# Editing an antibody Fv against a Pasteurellaceae 4Fe-4S ferredoxin-type protein

The starting design was an antibody Fv modelled against a 4Fe-4S ferredoxin-type domain-containing protein from Pasteurellaceae. Every structure and every effect on binding described here was computed, not measured.

Target sequence: MHNNDSTHRHRQKDERYYEAYLSHHTISRRGLLRGLLGGNTKQEKRLKNRPPFAAKEALLLQVCHGCADCIDACPYGLLRLVEGKPVLEIDFSACDFCGKCAEACTTGALHRAFSADTELRPIFSEKCLITQGQSCSECQQKCPQHALSIQHKQLVVSPACHGCGQCKISCMLGAITLSRC

Starting design: VH: DVQLQESGPSLVKPSQTLSLTCSVTGDSVTSSRWSWIRKFPGNRLEYMGFVKIKGSTYYNPSLKSRISITRDTSKNQYYLDLNSVTTEDTATYYCANQHLEYWGQGTLVTVSA VL: DIVLTQSPATLSVTPGNSVSLSCRASQSIVFVLHWYQQKSHESPRLLIKYTSERLSGIPSRFSGSGSGTDFTLSINSVETEDFGMYFCQQTYKEIATFGGGTKLEIK

Here is the predicted structure of the unmutated complex.
């Protein structure tokens, strides 16, 4: 049964609803007003690399109690507990955004309605052949979002990147690290 | 769709072990946590415990010395054993999936002499 | 242990009227509260998860609200099929607990 329109609209509605609801219920009226006036000066950055589908950092810290179900559910072993919270480590396998970590969560710290984005982006070191002026396209060809392009002898990351880590895993020279935005 | 069905005896004598089976179709007993819940005659629901993806268990402290939840991955079933039952354990027993979206039909177990 | 207190224990209503059912937690559960309906001779049915997320197939007359310790299930224009037991449940702590239930009955 392939009803992509119905499934797609349902997921978009749930994600937007959850984001609005959680923001309303987890910040004070004073904090909301400051956010409107100063932009996102009070937005919390991630303290650690988080799985995709993660609630905003403040909410994740409030509702996650370290049950480890998300870790057990990840088919690629990408998660571990650090200080009782899930941390994403992309070393030998990439994330394919399957959502099993979010499905395992029972507190809403992870939820499929939240963004399918690890918030990690590749950084390319001097080991990269492109920055040395040589030919290479392995990470570009392997990127499932087609988010990498070569411009002026440098790799450029487009907004299509969701931080899967495939490029890091594919680079034989170890030229790619993943950094939080 | 996930389907769950409880099976086991409807009558158990005091001091015996209550043993129930939950048969699961449409999902694997190793892909999520699986729960046992009971409803007493006064309509009070009690969450009894669950088995995790990796097979470890977590039990309601009020039942911890008497409860055991296990599973058989080859049969795609999980089980409830409740030891040393009394008439206060008379209830309808349900199995349910991780988010309690899918429940079995429930099975009434009466504990009496 | 997180105790959920539901009130009232019984609510009598004429079909077509609207009702609100209360669930109060003994400590903050942020938003991690779920609502179930159980009709006679049926298994519990999940209506709303995480305070206000209505499940697919649940009529729009059901809605949930609240945060912290105080939560409400609202039913606009109660229909005869809505009579039965309603339970709240928290999963904020690893051992979930249920409220004592509210019986919704015809007046």
């Amino acid at each position: 049964m392939h009803n992509n329109d119905s499934t797609h609209r349902h997921r978009q509605k749930d994600e937007r609803y959850y984001e609005a609801y959680l923001s309303h219920h987890t910040i004070s009226r004073r904090g909301l007003l400051r956010g409107l006036l100063g932009g996102n000066t009070k937005q919390e950055k991630r303290l650690k690399n988080r799985p995709p589908f993660a609630a905003k950092e403040a909410l994740l810290l409030q509702v996650c109690h370290g049950c480890a179900d998300c870790i057990d559910a990840c088919p690629y072993g990408l998660l571990r507990l650090v200080e009782g919270k899930p941390v994403l480590e992309i070393d030998f396998s990439a994330c394919d955004f399957c959502g099993k970590c979010a499905e395992a969560c029972t507190t809403g710290a992870l939820h499929r309605a939240f963004s399918a984005d690890t918030e990690l982006r590749p950084i390319f070191s001097e080991k990269c052949l492109i920055t040395q002026g040589q030919s290479c396209s392995e990470c570009q060809q392997k990127c499932p979002q087609h988010a990498l392009s070569i411009q002026h002898k440098q790799l450029v990351v487009s907004p299509a990147c969701h931080g899967c880590g495939q490029c890091k895993i594919s680079c034989m020279l170890g030229a790619i690290t993943l950094s939080r935005c | 769709d996930v389907q769950l069905q409880e099976s086991g005896p409807s009558l158990v004598k005091p001091s015996q072990t209550l043993s129930l089976t939950c048969s699961v179709t449409g999902d694997s007993v190793t892909s999520s946590r699986w729960s046992w819940i009971r409803k007493f005659p006064g309509n009070r629901l009690e969450y009894m415990g669950f088995v995790k993806i990796k097979g470890s268990t977590y039990y309601n402290p009020s039942l911890k010395s008497r409860i055991s939840i296990t599973r058989d991955t080859s049969k795609n079933q999980y089980y409830l054993d409740l030891n040393s039952v009394t008439t206060e354990d008379t209830a309808t027993y349900y199995c349910a999936n991780q988010h309690l979206e899918y429940w079995g039909q429930g099975t009434l177990v009466t504990v009496s002499a | 242990d997180i105790v959920l207190t539901q009130s009232p224990a019984t609510l009598s209503v004429t079909p077509g009227n609207s009702v609100s059912l209360s669930c109060r937690a003994s400590q903050s559960i942020v938003f991690v509260l779920h609502w179930y309906q159980q009709k006679s001779h049926e298994s519990p049915r999940l209506l709303i998860k995480y305070t206000s997320e209505r499940l697919s197939g649940i009529p729009s007359r059901f809605s949930g609200s609240g945060s912290g310790t105080d939560f409400t299930l609202s039913i606009n224009s109660v229909e005869t099929e809505d009579f039965g037991m309603y339970f709240c449940q928290q999963t904020y702590k690893e051992i979930a607990t249920f409220g004592g239930g509210t019986k919704l009955e015809i007046k």

With residues numbered sequentially along each chain, heavy-chain Arg33 formed a salt bridge with target Asp69, and heavy-chain Ile53 and Lys54 rested on the target helix carrying Asp72. Heavy-chain Lys52, Gln98 and His99 hydrogen-bonded to the target backbone at Cys67, Ala104 and Glu103, respectively.

Light-chain Tyr50 and Thr91 met the target loop around Thr106, while light-chain Tyr92 lay against target Val63 and His65. Light-chain Val30, Phe31 and Val32 added nonpolar packing nearby.

## Light-chain T51I + E94D

This design was flagged for a large drop in predicted affinity from the start. Light-chain Thr51 had made no steady contact, and light-chain Glu94 had only grazed target Cys67. The variant could not be placed confidently on the target, which those sparse contacts did not explain.

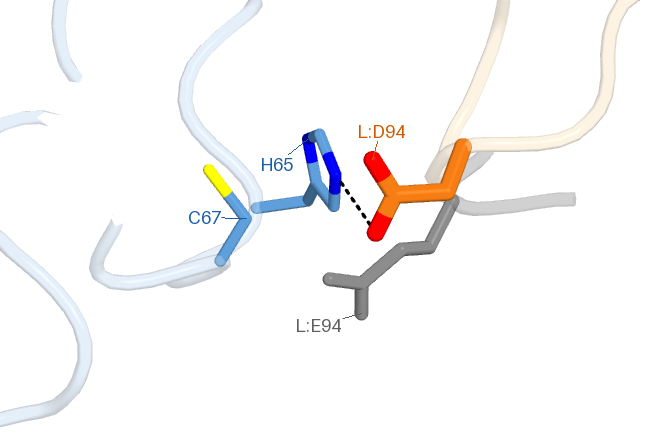
Light-chain E94D is shown with target His65 and Cys67, with the old side chain gray, the new one orange and target residues blue. Here and below, any dashes link polar atoms that lie close in one sampled model; only those that persist from model to model count as bonds in the text.

## Heavy-chain K52L + light-chain S52I

Built into the starting design, these edits greatly loosened predicted binding. Heavy-chain Lys52 had hydrogen-bonded to the backbone of target Cys67, and light-chain Ser52 to target Tyr17. Leucine and isoleucine side chains cannot form such bonds, which may be why no reliable pose emerged.

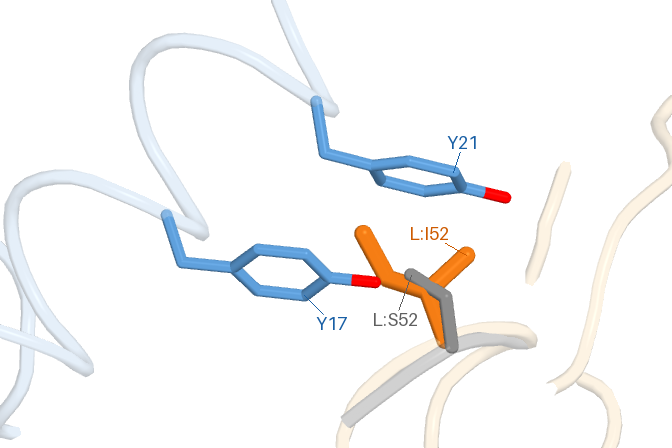
Light-chain S52I is laid onto the earlier pose beside target Tyr17 and Tyr21.

## Heavy-chain R33P + light-chain Y92S

With this pair on the binder, predicted binding was far down against the start, and the placement was uncertain. Proline removed the charge that had paired with target Asp69. Serine lacked the ring that light-chain Tyr92 had laid on target Val63 and His65, so either chain could have suffered.

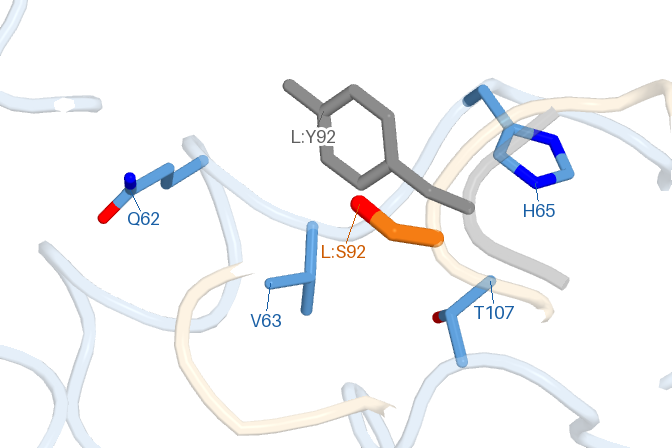
Light-chain Y92S is shown with target Gln62, Val63, His65 and Thr107.

## Light-chain F31I + Y50F

For this binder, these edits severely hindered predicted binding. Light-chain Phe31 had packed against target Tyr21 and Leu59, whereas isoleucine found no lasting contact in the shifted pose. Light-chain Phe50 still covered target Thr106, Thr107, Gly108 and His111, but lost tyrosine's contact with target Tyr18 and its hydrogen bonds to the Thr106 and Gly108 backbone. The missing hydroxyl plausibly mattered, although it was not tested alone.

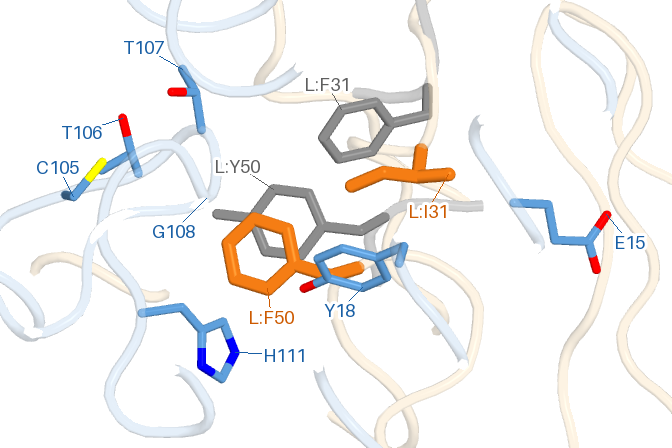
Light-chain Y50F + F31I is shown with target Glu15, Tyr18, Cys105 to Gly108 and His111.

## Light-chain Y50L + S52Q

This variant was predicted to bind far less strongly than the start, and it had no dependable pose. Leucine offered neither the ring nor the hydroxyl that light-chain Tyr50 had presented to the target's Thr106 loop. Glutamine stayed polar, but may have been too long to reproduce the hydrogen bond from light-chain Ser52 to target Tyr17.

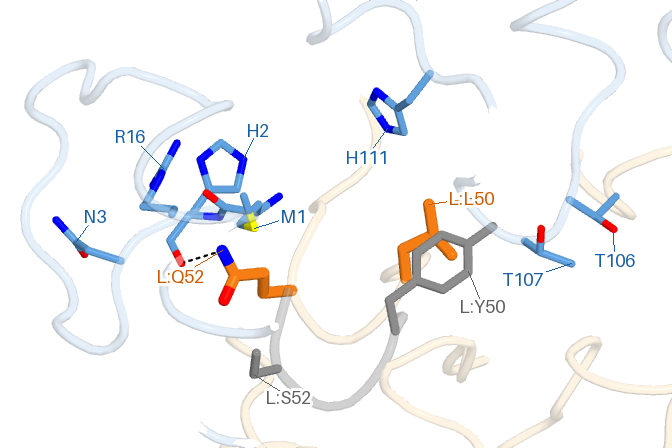
Light-chain Y50L + S52Q is shown with target residues including Arg16, Thr106, Thr107 and His111.

## Light-chain Y92V + E94L

Predicted affinity came out about flat, so the start remained the best design so far. Light-chain Val92 kept the backbone hydrogen bond to target His65 but lost tyrosine's packing and its bond to target Gln62. Light-chain Leu94 packed against target His65 and Cys67, where glutamate had hardly reached.

As the pose shifted, heavy-chain Lys52 gained a salt bridge with target Asp69. Light-chain Val30 and Phe31 picked up target Gln62 and Gly108, while light-chain Val32 left target Val63. The gains and losses apparently balanced.

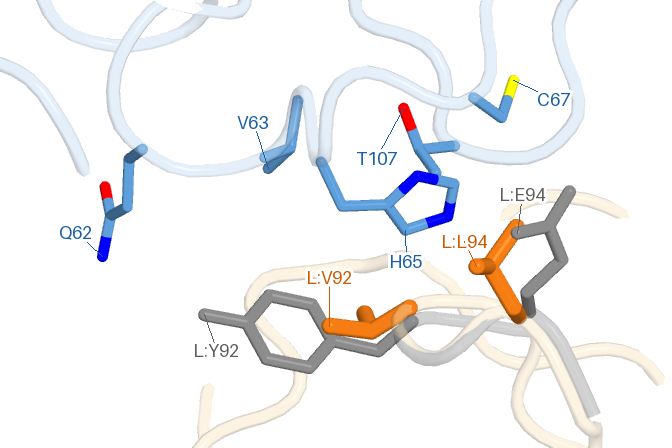
Light-chain Y92V + E94L is shown with target Gln62, Val63, His65, Cys67 and Thr107.

## Heavy-chain R33W + K52Y

Introduced into the best design so far, these edits loosened modelled binding sharply and left no trustworthy pose. Heavy-chain Arg33 had paired with target Asp69, and heavy-chain Lys52 had reached the backbone of target Cys67. Bulky neutral rings probably suited this acidic spot less well than flexible, positive side chains.

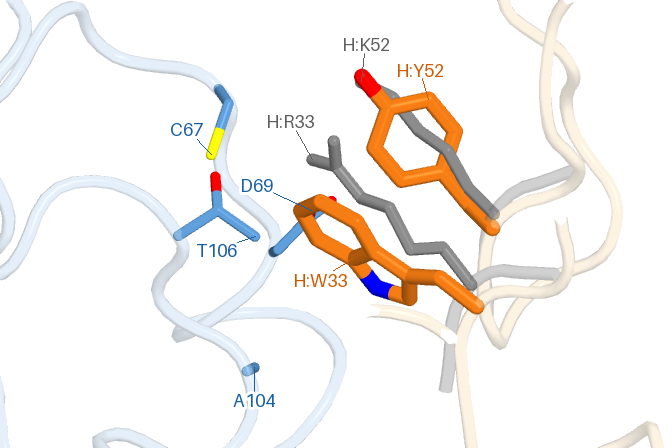
Heavy-chain R33W + K52Y is laid onto the earlier pose beside target Cys67, Asp69, Ala104 and Thr106.

## Heavy-chain R33V + light-chain S52G

This pair sent predicted binding far below the best design so far. Valine could not replace arginine's salt bridge to target Asp69, and glycine had no hydroxyl to offer target Tyr17. Both losses were plausible causes, but the variant's placement was too uncertain to read new contacts.

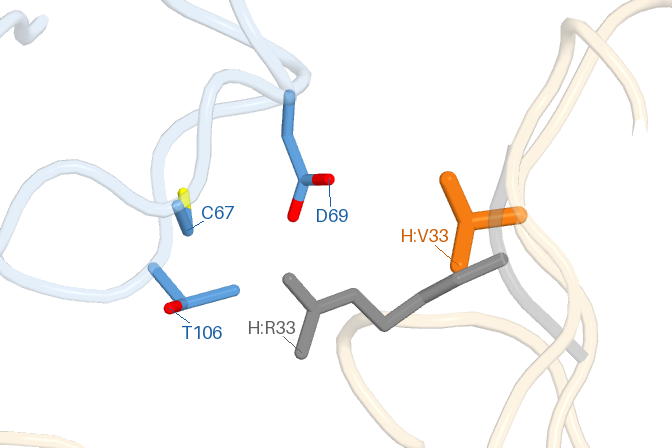
Heavy-chain R33V is shown with target Cys67, Asp69 and Thr106.

## Heavy-chain I53R + H99Y

For this binder, the pair helped predicted binding, and both edits were carried forward. Heavy-chain Arg53 kept isoleucine's packing against target Asp72 and Ala73 and extended to Ala104, bringing positive charge to an acidic surface. Heavy-chain His99 had bonded to the backbone of target Glu103 and touched Thr106. Tyrosine instead packed against target Glu103 and hydrogen-bonded to the backbone of Ala102, Glu103 and Cys105.

The pose also shifted, bringing light-chain Val30 onto target Gln62 and light-chain Phe31 onto target Gly108, and taking light-chain Val32 off target Val63. Neither edit could be credited alone.

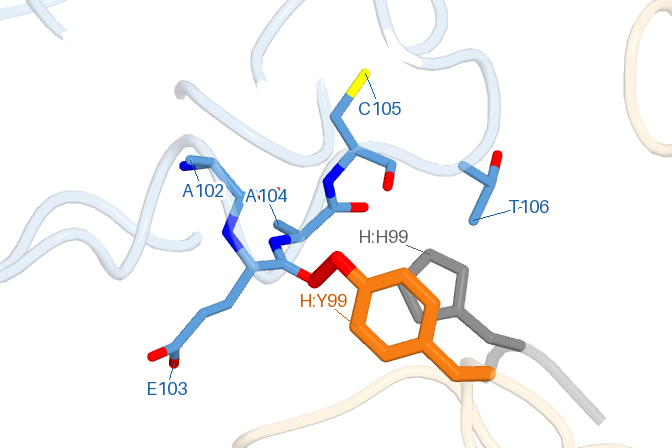
Heavy-chain H99Y is shown with target Ala102 to Thr106.

## Light-chain F31M + Y92G

This variant was expected to bind much less strongly than the new best design so far. In that design, light-chain Phe31 lay against target Tyr17, Leu59 and Gly108, and light-chain Tyr92 against target Val63 and His65. No convincing pose remained, perhaps because flexible methionine and glycine could not supply the packing of the rings.

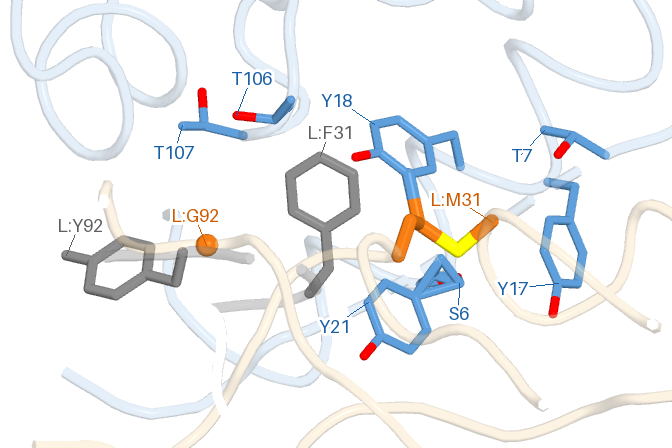
Light-chain F31M + Y92G is shown with target residues including Tyr17, Tyr18, Tyr21, Thr106 and Thr107.

## Heavy-chain Y99E + light-chain Y92N

Predicted affinity was flagged as down. Heavy-chain Glu99 lost tyrosine's hydrogen bonds to the target backbone and only brushed target Glu103. Light-chain Asn92 merely skimmed target Val63, His65 and Thr107, without the earlier bonds to Gln62 and His65. Light-chain Lys93 also lost target His65, and the return of light-chain Val32 to target Val63 apparently did not compensate.

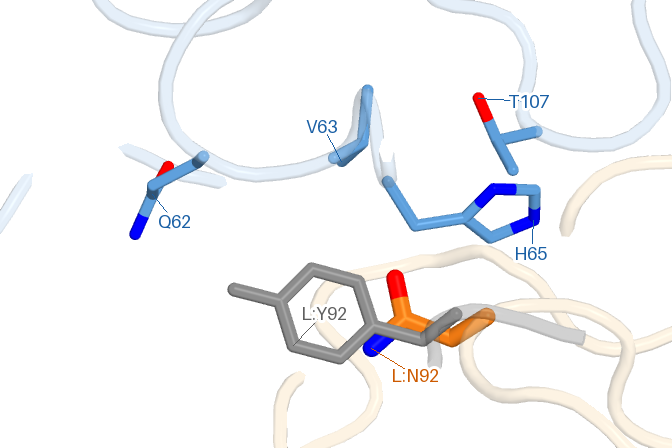
Light-chain Y92N is shown with target Gln62, Val63, His65 and Thr107.

## Heavy-chain K52E + light-chain T91Y

Engineered into the best design so far, these edits greatly weakened predicted binding, leaving the pose unresolved. Heavy-chain Lys52 had engaged both the target Cys67 backbone and Asp69, which glutamate would likely repel. Light-chain Thr91 had bonded to the backbone of target Thr106, where tyrosine may have been too large.

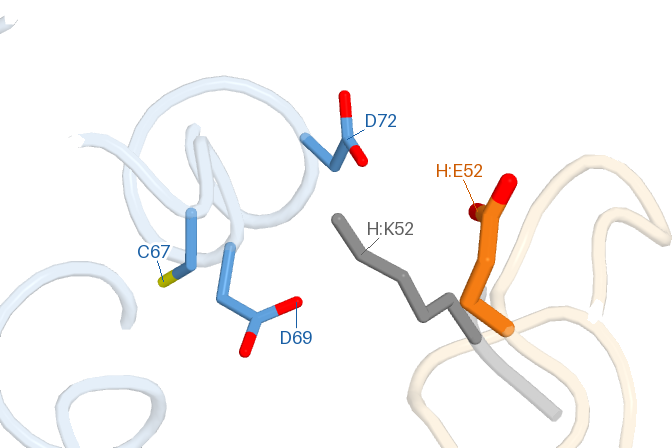
Heavy-chain K52E is laid onto the earlier pose beside target Cys67, Asp69 and Asp72.

## Light-chain Y50R + Y92S

With these edits, computed binding fell steeply, and no credible placement was found. Light-chain Tyr50 had covered the target's Thr106 loop and bonded to its backbone at Cys105 and Gly108. Arginine can donate hydrogen bonds but probably fitted that surface poorly, while serine gave up the ring against target Val63 and His65.

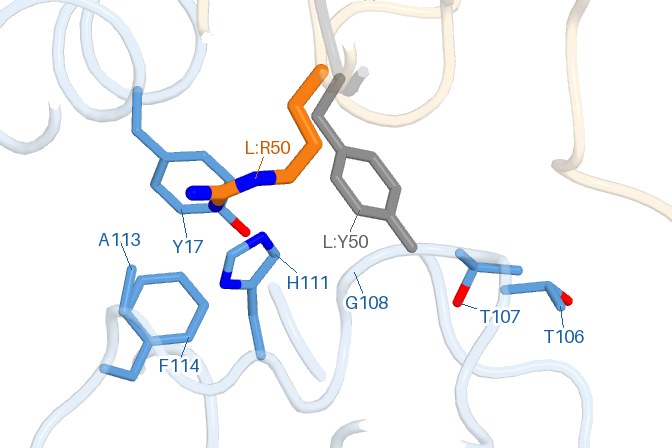
Light-chain Y50R is laid onto the earlier pose beside target residues including Tyr17, Thr106 to Gly108 and His111.

## Heavy-chain R53P + light-chain F31P

This pair strongly hindered predicted binding. Heavy-chain Arg53 had rested on target Asp72, Ala73 and Ala104, and light-chain Phe31 on target Tyr17, Leu59 and Gly108. Proline has little reach and restricts the backbone, so lost packing or distorted loops could explain the absence of a reliable pose.

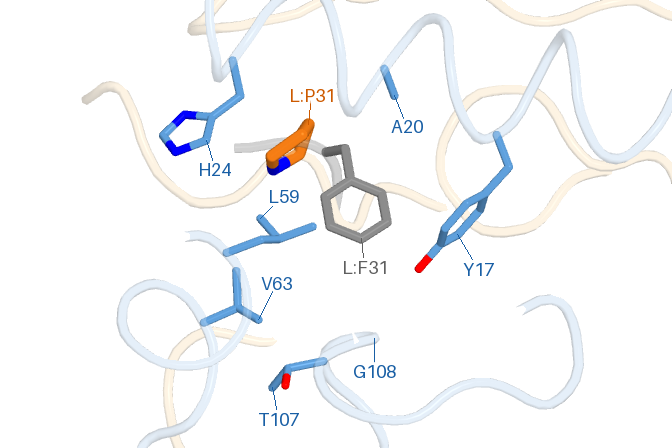
Light-chain F31P is laid onto the earlier pose beside target residues including Tyr17, Leu59, Val63 and Gly108.

## Heavy-chain Y99D + light-chain T51N

This variant was predicted to bind more strongly and became the best design so far. Heavy-chain Asp99 held no steady contact, giving up tyrosine's bonds to target Ala102, Glu103 and Cys105. Light-chain Thr51 had packed against target Ala20, whereas asparagine only grazed target His25. Heavy-chain Gln98 also lost its bond to the backbone of target Ala104. The contacts did not explain the gain.

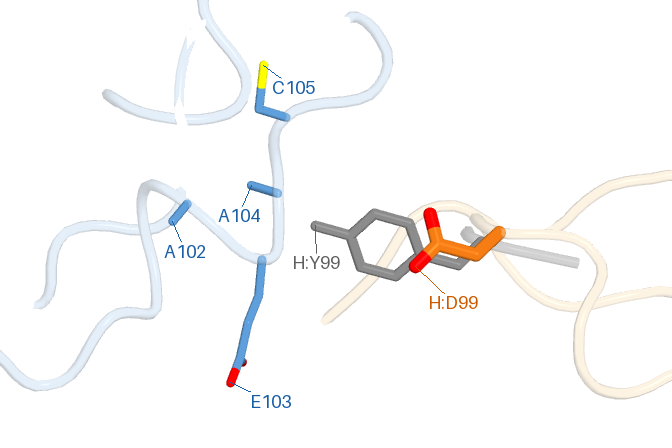
Heavy-chain Y99D is shown with target Ala102 to Cys105.

## Heavy-chain K52D + light-chain Y92G

Predicted affinity registered a large drop, with no secure pose, and neither edit was kept. Aspartate reversed the charge of the lysine that had engaged target Asp69 and the Cys67 backbone, probably causing repulsion. Glycine removed the tyrosine side chain that had met target Gln62, Val63 and His65.

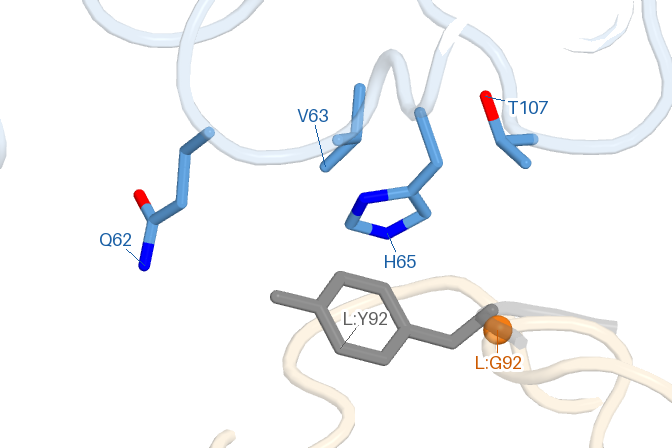
Light-chain Y92G is laid onto the earlier pose beside target Gln62, Val63, His65 and Thr107.

## Heavy-chain I53R + H99D + light-chain T51N

The best design overall carried these three changes from the start. It was predicted to bind better than the starting design, with moderate confidence in the modelled interface.

Final design: VH: DVQLQESGPSLVKPSQTLSLTCSVTGDSVTSSRWSWIRKFPGNRLEYMGFVKRKGSTYYNPSLKSRISITRDTSKNQYYLDLNSVTTEDTATYYCANQDLEYWGQGTLVTVSA VL: DIVLTQSPATLSVTPGNSVSLSCRASQSIVFVLHWYQQKSHESPRLLIKYNSERLSGIPSRFSGSGSGTDFTLSINSVETEDFGMYFCQQTYKEIATFGGGTKLEIK

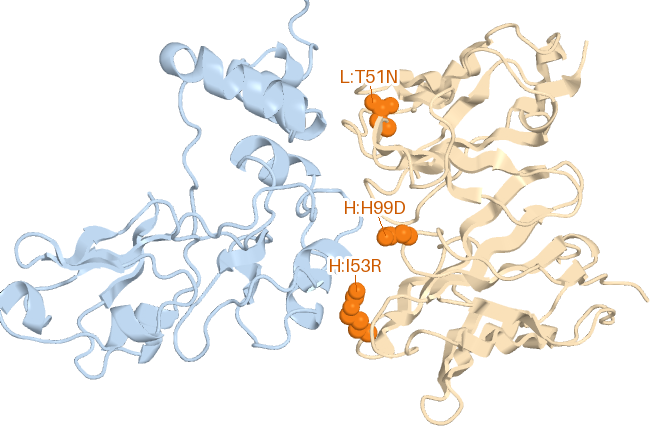
The whole final complex is shown with the target pale blue, the binder pale orange and side chains that differ from the start as orange spheres.

## What this target wants from a binder

The predictions favored long, positive side chains at heavy-chain positions 33, 52 and 53, all of which finally formed salt bridges with target Asp69. They also favored light-chain Tyr50, whose ring and hydroxyl suited the target's Thr106 loop, and aromatic light-chain Phe31 against target Tyr21, Leu59 and Gly108. Polar heavy-chain Gln98 and light-chain Thr91 supplied hydrogen bonds to the target backbone.

Light-chain position 92 favored tyrosine against target Val63 and His65, although valine was tolerated alongside light-chain Leu94. Heavy-chain position 99 needed no steady contact in the best design, so more hydrogen bonds there did not guarantee better predicted binding.

Because edits always came in pairs, these preferences remained inferences. The predictions argued against removing or reversing positive charge near target Asp69, placing proline at contact positions, replacing light-chain Phe31 or Tyr50, and shrinking light-chain Tyr92 to glycine, serine or asparagine.